The target was a DUF1993 domain-containing protein from Alphaproteobacteria.

Target sequence: MIENPNFDDVPISSIEHYLDQSGKLLEIVTQRPDAADLLAVQLAPDTFDTGFHLAVAIQFAARAVCIPGGATVPEIIEPYSITSLHALHREVLEALDNAPSIHWTSKVSHVAGNAHLTQTTADYVLRFAFPNMLFHLSQAYAGLRLSGLPIGKADFDGLHEY

Starting minibinder sequence: VTLDVPLAALERRSPRARILRLRTPDGDFELFAWRPRNDDDPANWRFYRIDGKTPLAGRARVRA

Structure prediction before any mutation:
């Protein structure tokens, strides 16, 4: 018998899945002797580097799950080193484990660049926070690929097989 | 390197997060061990170093 999923848990378990994938990518980078160089890669001049994208992706997992219930989101600490990314991943993983239950119809007020937004929690999570997590994770993935790291789509989503 | 440790060796932080402290001839290590939610085997954990020294990360089998 296939268990009926709790649909209220599906967005949260999806965010947790990609937090796991970010941790696994960070593990791969950590094991490289050129880890600092990999984190410093920029996809274009004057853009953010791979370390920044990993940090922001990991933090967006906490922003998605913690902000709606009023829980504290771990801060990003520069530089975006292996040590600081490990600390952030640890803090975010623990924050998600302790996050309060989500009320999907409650309101979230936040700032995106210069925009001041008020959204339902469902809209905030599914339209803003989770897509931004994936945007930054994909930018980090692209920086690692550009550097020649032998990773593929399966390393990003944990679902593809080749 | 893959570690093989009993669950009792891990200090609980949260349901999926623990601290492992190791004493070795080459020094002491403090490791953060974490269990991915997207892994079906609850014995499969990952770790990374948190004591501010040279970074280290890897896999662990955690036995009940």
């Amino acid at each position: 018998m296939i268990e009926n999923p709790n649909f209220d848990d599906v967005p949260i378990s999806s965010i947790e899945h990609y937090l796991d994938q970010s941790g696994k990518l960070l593990e791969i980078v950590t094991q490289r002797p050129d880890a600092a160089d990999l984190l410093a890669v920029q996809l274009a001049p004057d853009t953010f580097d791979t370390g920044f994208h990993l940090a922001v992706a990991i933090q967006f997992a906490a922003r998605a799950v913690c902000i709606p219930g009023g829980a504290t989101v771990p801060e990003i600490i520069e530089p975006y080193s292996i040590t600081s990314l490990h600390a952030l991943h640890r803090e975010v993983l623990e924050a998600l484990d302790n996050a309060p239950s989500i009320h999907w119809t409650s309101k979230v007020s936040h700032v995106a660049g210069n925009a001041h937004l008020t959204q339902t929690t469902a809209d905030y999570v599914l339209r803003f926070a989770f897509p931004n997590m994936l945007f930054h994770l994909s930018q980090a993935y692209a920086g690692l690929r550009l550097s020649g790291l032998p990773i593929g789509k399966a390393d990003f989503d944990g679902l593809h097989e080749y | 390197v893959t570690l093989d440790v009993p669950l009792a060796a891990l200090e609980r932080r949260s349901p999926r997060a623990r601290i492992l402290r190791l004493r070795t001839p080459d020094g002491d290590f403090e490791l953060f061990a974490w269990r991915p939610r997207n892994d079906d085997d609850p014995a499969n954990w990952r770790f990374y170093r948190i004591d501010g020294k040279t970074p280290l990360a890897g896999r662990a089998r955690v036995r009940a």

All structures and binding outcomes described here were computational predictions, not laboratory measurements.

## Design 1: positions 37 and 56

Together, the binder changes p.Arg37Lys and p.Leu56Ala were predicted to improve binding over the starting design. Lysine kept the positive charge at loop position 37, preserving the packing and salt bridge with target Glu16 and the backbone hydrogen bond to target Asp20. Alanine, like leucine before it, only grazed target Thr30 and His86. These contacts did not explain the gain, and neither change could be credited alone. This design became the current lead.

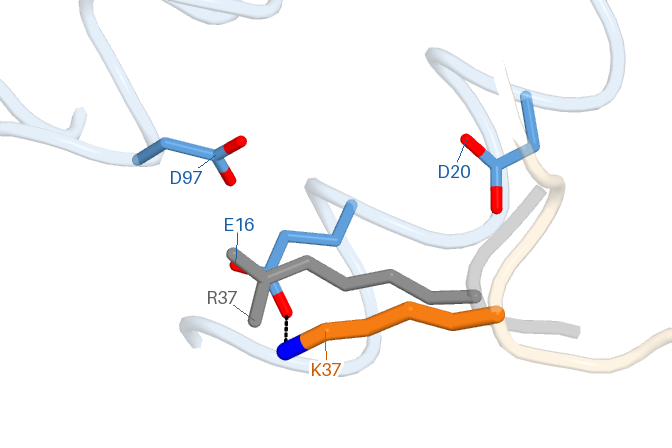
Binder change p.Arg37Lys near target Glu16, Asp20 and Asp97, with the old side chain in gray, the new one in orange and target residues in blue. The close-ups each come from a single predicted structure, whose polar contacts are dashed; the text counts only contacts that most of the models share.

## Design 2: position 13

The change p.Arg13Thr was expected to reduce affinity sharply relative to the current lead. On the binder's second strand, Arg13 had packed against target Glu94 and formed a salt bridge with it. The shorter, neutral threonine offered only a hydrogen bond, probably a poor substitute for the charge pair. Binder Asn38 also lost its hydrogen bond to target His17, and binder Arg59 its packing against target Glu27.

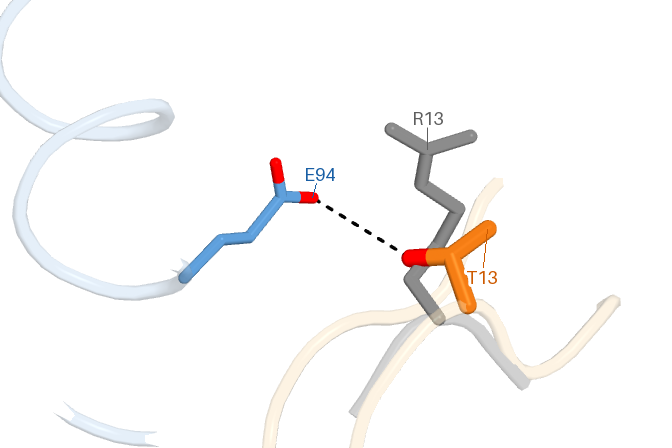
Binder change p.Arg13Thr beside target Glu94.

## Design 3: positions 48 and 55

Combining p.Tyr48Phe with p.Pro55Asp was predicted to impair binding severely, and no reliable binding arrangement emerged. Tyr48, on the binder's fifth strand, had packed against target His86 and Arg90 and hydrogen-bonded to their backbones and to target His89. Phenylalanine lacks the hydroxyl for such bonds, while aspartate put a charge where binder Pro55 had rested on the hydrophobic target Ile82. Either change could have been responsible.

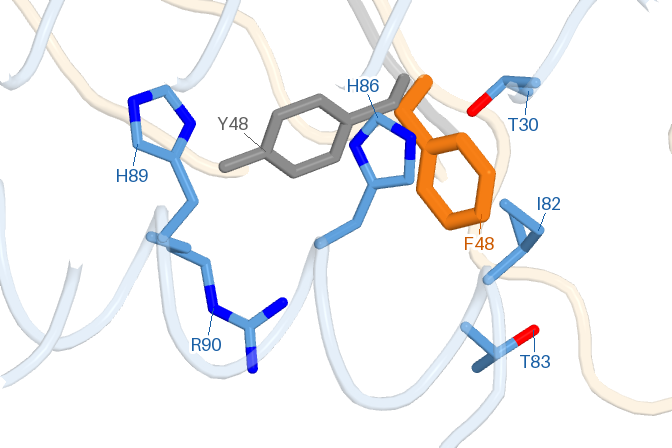
Binder change p.Tyr48Phe with target His86, His89, Arg90 and nearby residues.

## Design 4: positions 15 and 50

For the pair p.Pro15Ala and p.Ile50Glu, a large reduction in affinity was expected. In the current lead, binder Pro15 packed against target Asp97, and binder Ile50 lay at the edge of contact with target Arg90. Alanine may have loosened the first loop, or glutamate may have been ill suited to the second. The variant's placement was too uncertain to show new contacts.

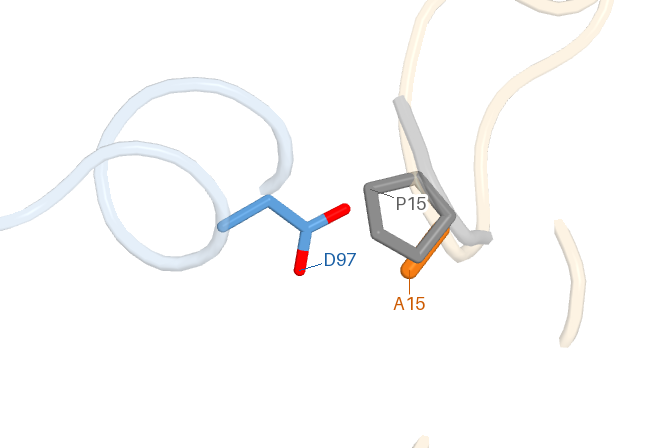
Binder change p.Pro15Ala beside target Asp97, with the variant laid onto the current lead's pose.

## Design 5: position 55

On its own, p.Pro55Ser was predicted to impair binding substantially. Serine still packed against target Ile82, but nearby binder Ala57 lost both its packing on target Glu27 and its backbone hydrogen bond to target Gln31. Proline restricts the backbone, so it may have held this loop in a shape that positioned the following strand against the target.

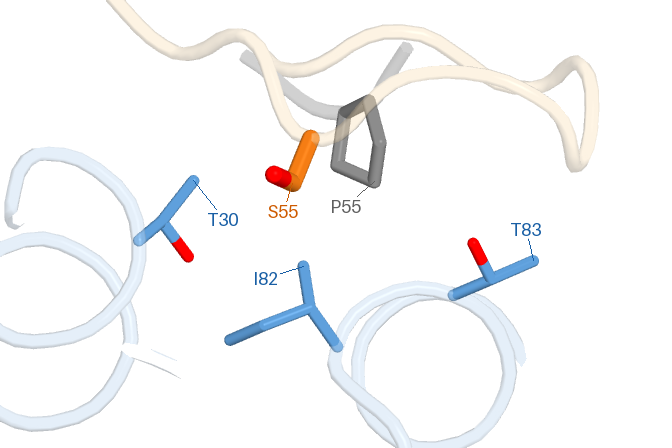
Binder change p.Pro55Ser near target Thr30, Ile82 and Thr83.

## Design 6: position 46

Affinity was expected to fall steeply with p.Arg46Lys. From the binder's fifth strand, Arg46 had formed a salt bridge with target Glu27 and packed against target Lys24, despite their like charges. The lysine variant could not be placed with confidence. Lysine perhaps kept the repulsion while giving up the broad, flat group with which arginine packed.

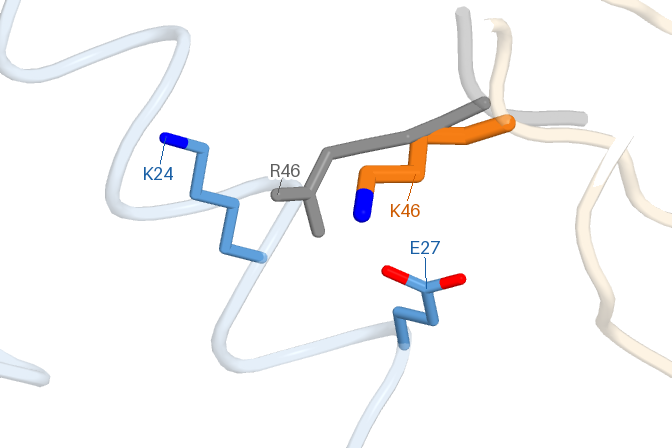
Binder change p.Arg46Lys beside target Lys24 and Glu27.

## Design 7: position 17

The change p.Ala17Met was predicted to impair binding greatly. Ala17, on the binder's third strand, had only brushed target Leu93 and Glu94, whereas methionine packed against both and against target Asp97. However, binder Ser14 and Pro15 stopped packing on Asp97, and binder Arg59 on target Glu27. The larger side chain appeared to gain its contacts by displacing its neighbors.

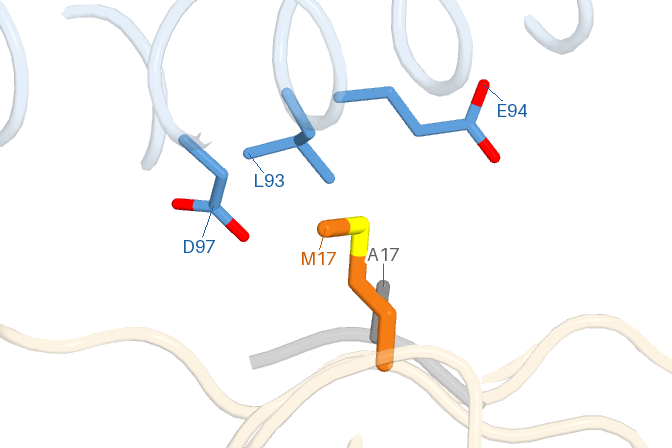
Binder change p.Ala17Met among target Leu93, Glu94 and Asp97.

## Design 8: positions 13 and 46

With p.Arg13Thr and p.Arg46Tyr together, predicted affinity was essentially unchanged, and the current lead was retained. Binder Thr13 lost the salt bridge to target Glu94 and scarcely reached that residue. Binder Tyr46 packed against target Lys24 and Glu27, with neither arginine's salt bridge nor its charge repulsion. Since p.Arg13Thr alone had been so unfavorable, the tyrosine seemed to compensate for it.

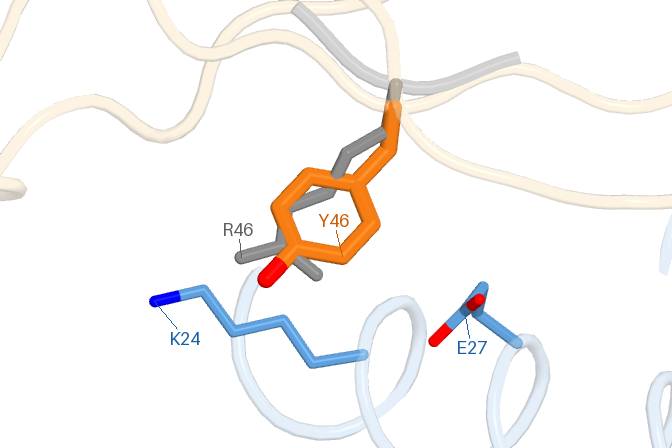
Binder change p.Arg46Tyr, as modelled in design 8, beside target Lys24 and Glu27.

## Design 9: positions 13 and 46

Pairing p.Arg13Met with p.Arg46Gln was expected to reduce affinity markedly, and the complex had no dependable modelled arrangement. Both replacements were neutral and so could not make the arginines' salt bridges to target Glu94 and Glu27. Glutamine also lacked a broad ring that might have made up for the loss, although the two changes' effects could not be separated.

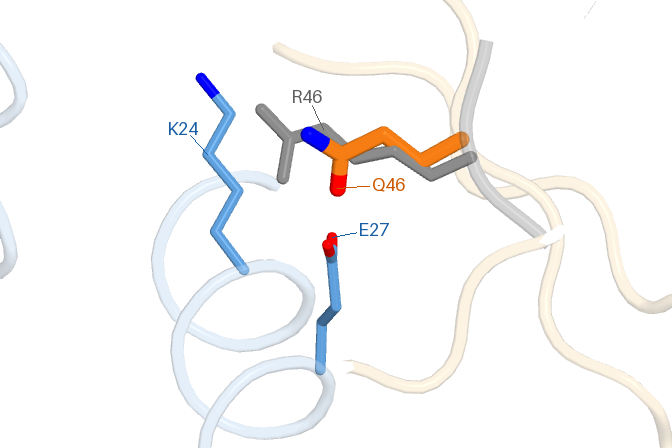
Binder change p.Arg46Gln near target Lys24 and Glu27, with the variant superimposed on the current lead's pose.

## Design 10: position 46

Introduced alone, p.Arg46Tyr was expected to enhance affinity. The ring packed against target Lys24 and Glu27, and this broad contact without a like charge beside Lys24 probably outweighed the lost salt bridge. Binder Arg16, Phe32 and Tyr48 gained packing against target Asp97, Glu94 and His89, respectively. In exchange, Tyr48 lost its hydrogen bonds to the backbone of target His86 and Arg90, and binder Arg59 its packing on Glu27. This design became the current lead, carrying Lys37, Tyr46 and Ala56.

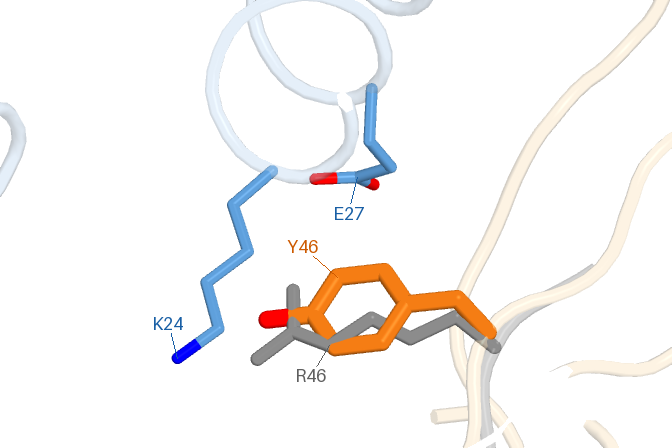
Binder change p.Arg46Tyr, as modelled in design 10, beside target Lys24 and Glu27.

## Design 11: position 32

A major impairment of binding was predicted for p.Phe32Leu. On the binder's fourth strand, Phe32 had packed against target Arg90 and Glu94, but leucine reached only Arg90. Binder Arg13 now lay close to the like-charged Arg90, and binder Asn38 lost its hydrogen bond to target His17. The aromatic ring was probably needed to span both long target side chains.

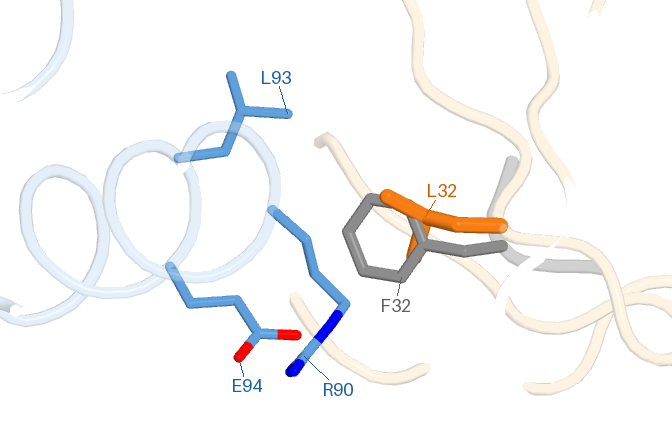
Binder change p.Phe32Leu near target Arg90, Leu93 and Glu94.

## Design 12: position 58

The change p.Gly58His was expected to reduce affinity considerably. Gly58, on the binder's sixth strand, had made only marginal contact with target Glu27 and Gln31, and the histidine variant yielded no trustworthy placement. A side chain here may have crowded the target helix or disturbed a backbone shape that glycine allowed.

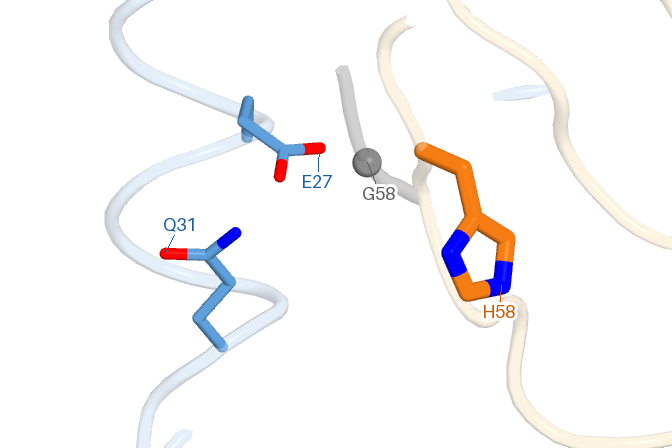
Binder change p.Gly58His beside target Glu27 and Gln31.

## Design 13: positions 13 and 58

Jointly, p.Arg13His and p.Gly58Asn were predicted to impair binding heavily. The binder shifted, and neither new residue held a consistent target contact, so the salt bridge to target Glu94 was gone. Binder Ser14 and Pro15 also lost their contacts with target Asp97, while binder Tyr48 gained a hydrogen bond to target Thr83. The lost charge, the added bulk at position 58, or both could have caused the shift.

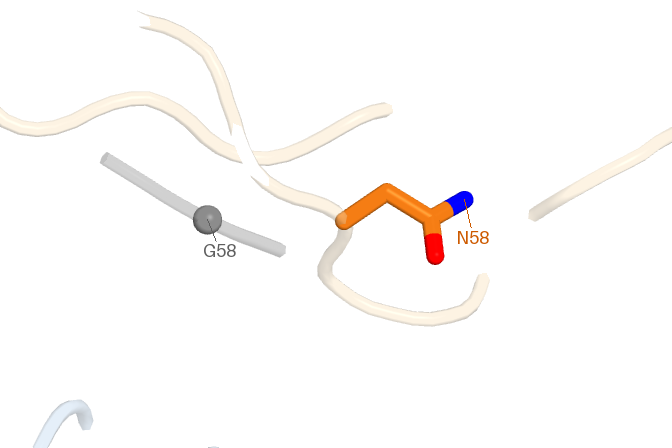
Binder change p.Gly58Asn, with the old binder laid onto the new pose and no target residue near enough to be drawn.

## Design 14: position 59

The change p.Arg59Lys was expected to leave affinity about the same, and it was not carried forward. On the binder's sixth strand, lysine packed against target Glu27 where arginine had formed a salt bridge. That particular bridge therefore seemed dispensable, at least while a long, positive side chain remained.

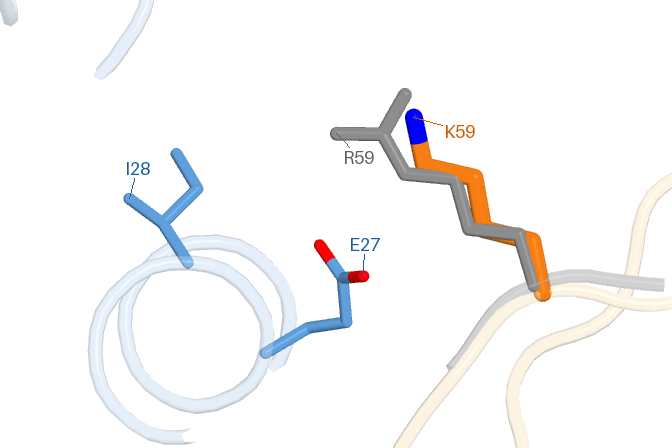
Binder change p.Arg59Lys near target Glu27 and Ile28.

## Design 15: positions 55 and 56

Binding was predicted to be strongly impaired by p.Pro55Gly combined with p.Ala56Arg, and the binder's position became uncertain. Glycine removed the rigid ring that had packed against target Ile82. Arginine added bulk and charge where alanine had just skimmed target Thr30 and His86. The result fitted a need for proline in this loop, though the arginine may have contributed.

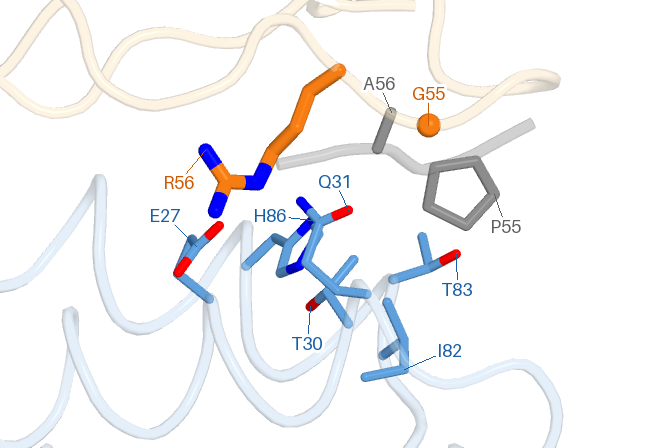
Binder changes p.Pro55Gly and p.Ala56Arg near target Thr30, Ile82, His86 and their neighbors, with the variant laid onto the current lead's pose.

## Design 16: position 32

With p.Phe32Gln, the expected reduction in affinity was large, and no convincing bound arrangement was found. Although glutamine could in principle hydrogen-bond with target Arg90 or Glu94, it lacked the flat ring that had packed against both. As with leucine, the loss suggested that aromatic surface mattered at this binder position.

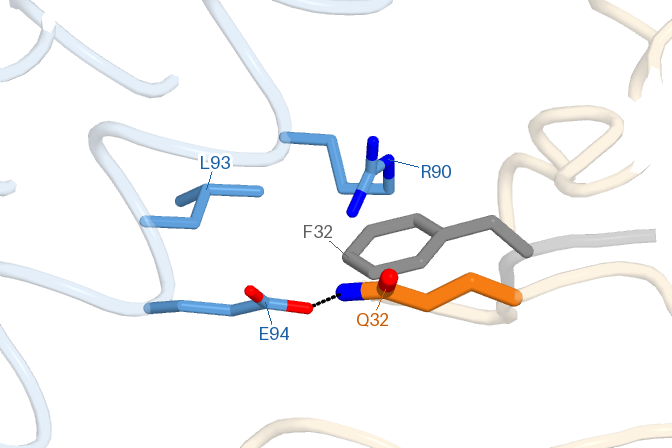
Binder change p.Phe32Gln near target Arg90, Leu93 and Glu94.

## Best design and target preferences

Design 10 was the best overall. It carried p.Arg37Lys, p.Arg46Tyr and p.Leu56Ala, had a confidently modelled interface, and was predicted to bind far better than the starting design.

Final sequence: VTLDVPLAALERRSPRARILRLRTPDGDFELFAWRPKNDDDPANWYFYRIDGKTPAAGRARVRA

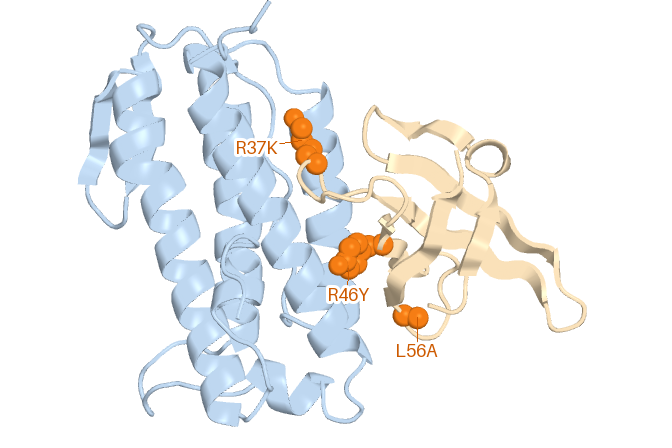
The final complex, with the target in pale blue, the binder in pale orange and the side chains that differ from the start as orange spheres.

The predictions favored aromatic binder side chains laid across the target's helices: Phe32 on target Arg90 and Glu94, and Tyr46 on target Lys24 and Glu27. Binder Tyr48 packed on target Leu26, His86, His89 and Arg90, and binder Trp34 on target Asp20, Gly23, His89 and Leu93, although neither was varied alone.

Around these rings, the preferred design paired opposite charges. Binder Arg13, Arg16, Lys37, Asp39 and Arg59 met target Glu94, Asp20, Glu16, Lys24 and Glu27, respectively. Of these, Arg13 had the clearest support, while position 59 also tolerated lysine.

The predictions also favored a rigid binder Pro55 against target Ile82, and small residues at binder positions 17 and 58, the former apparently leaving room for binder Ser14 and Pro15 to reach target Asp97. They argued against adding bulk at those two sites, removing Pro55 or Arg13, replacing the ring at position 32 with leucine or glutamine, and placing lysine at position 46 beside target Lys24.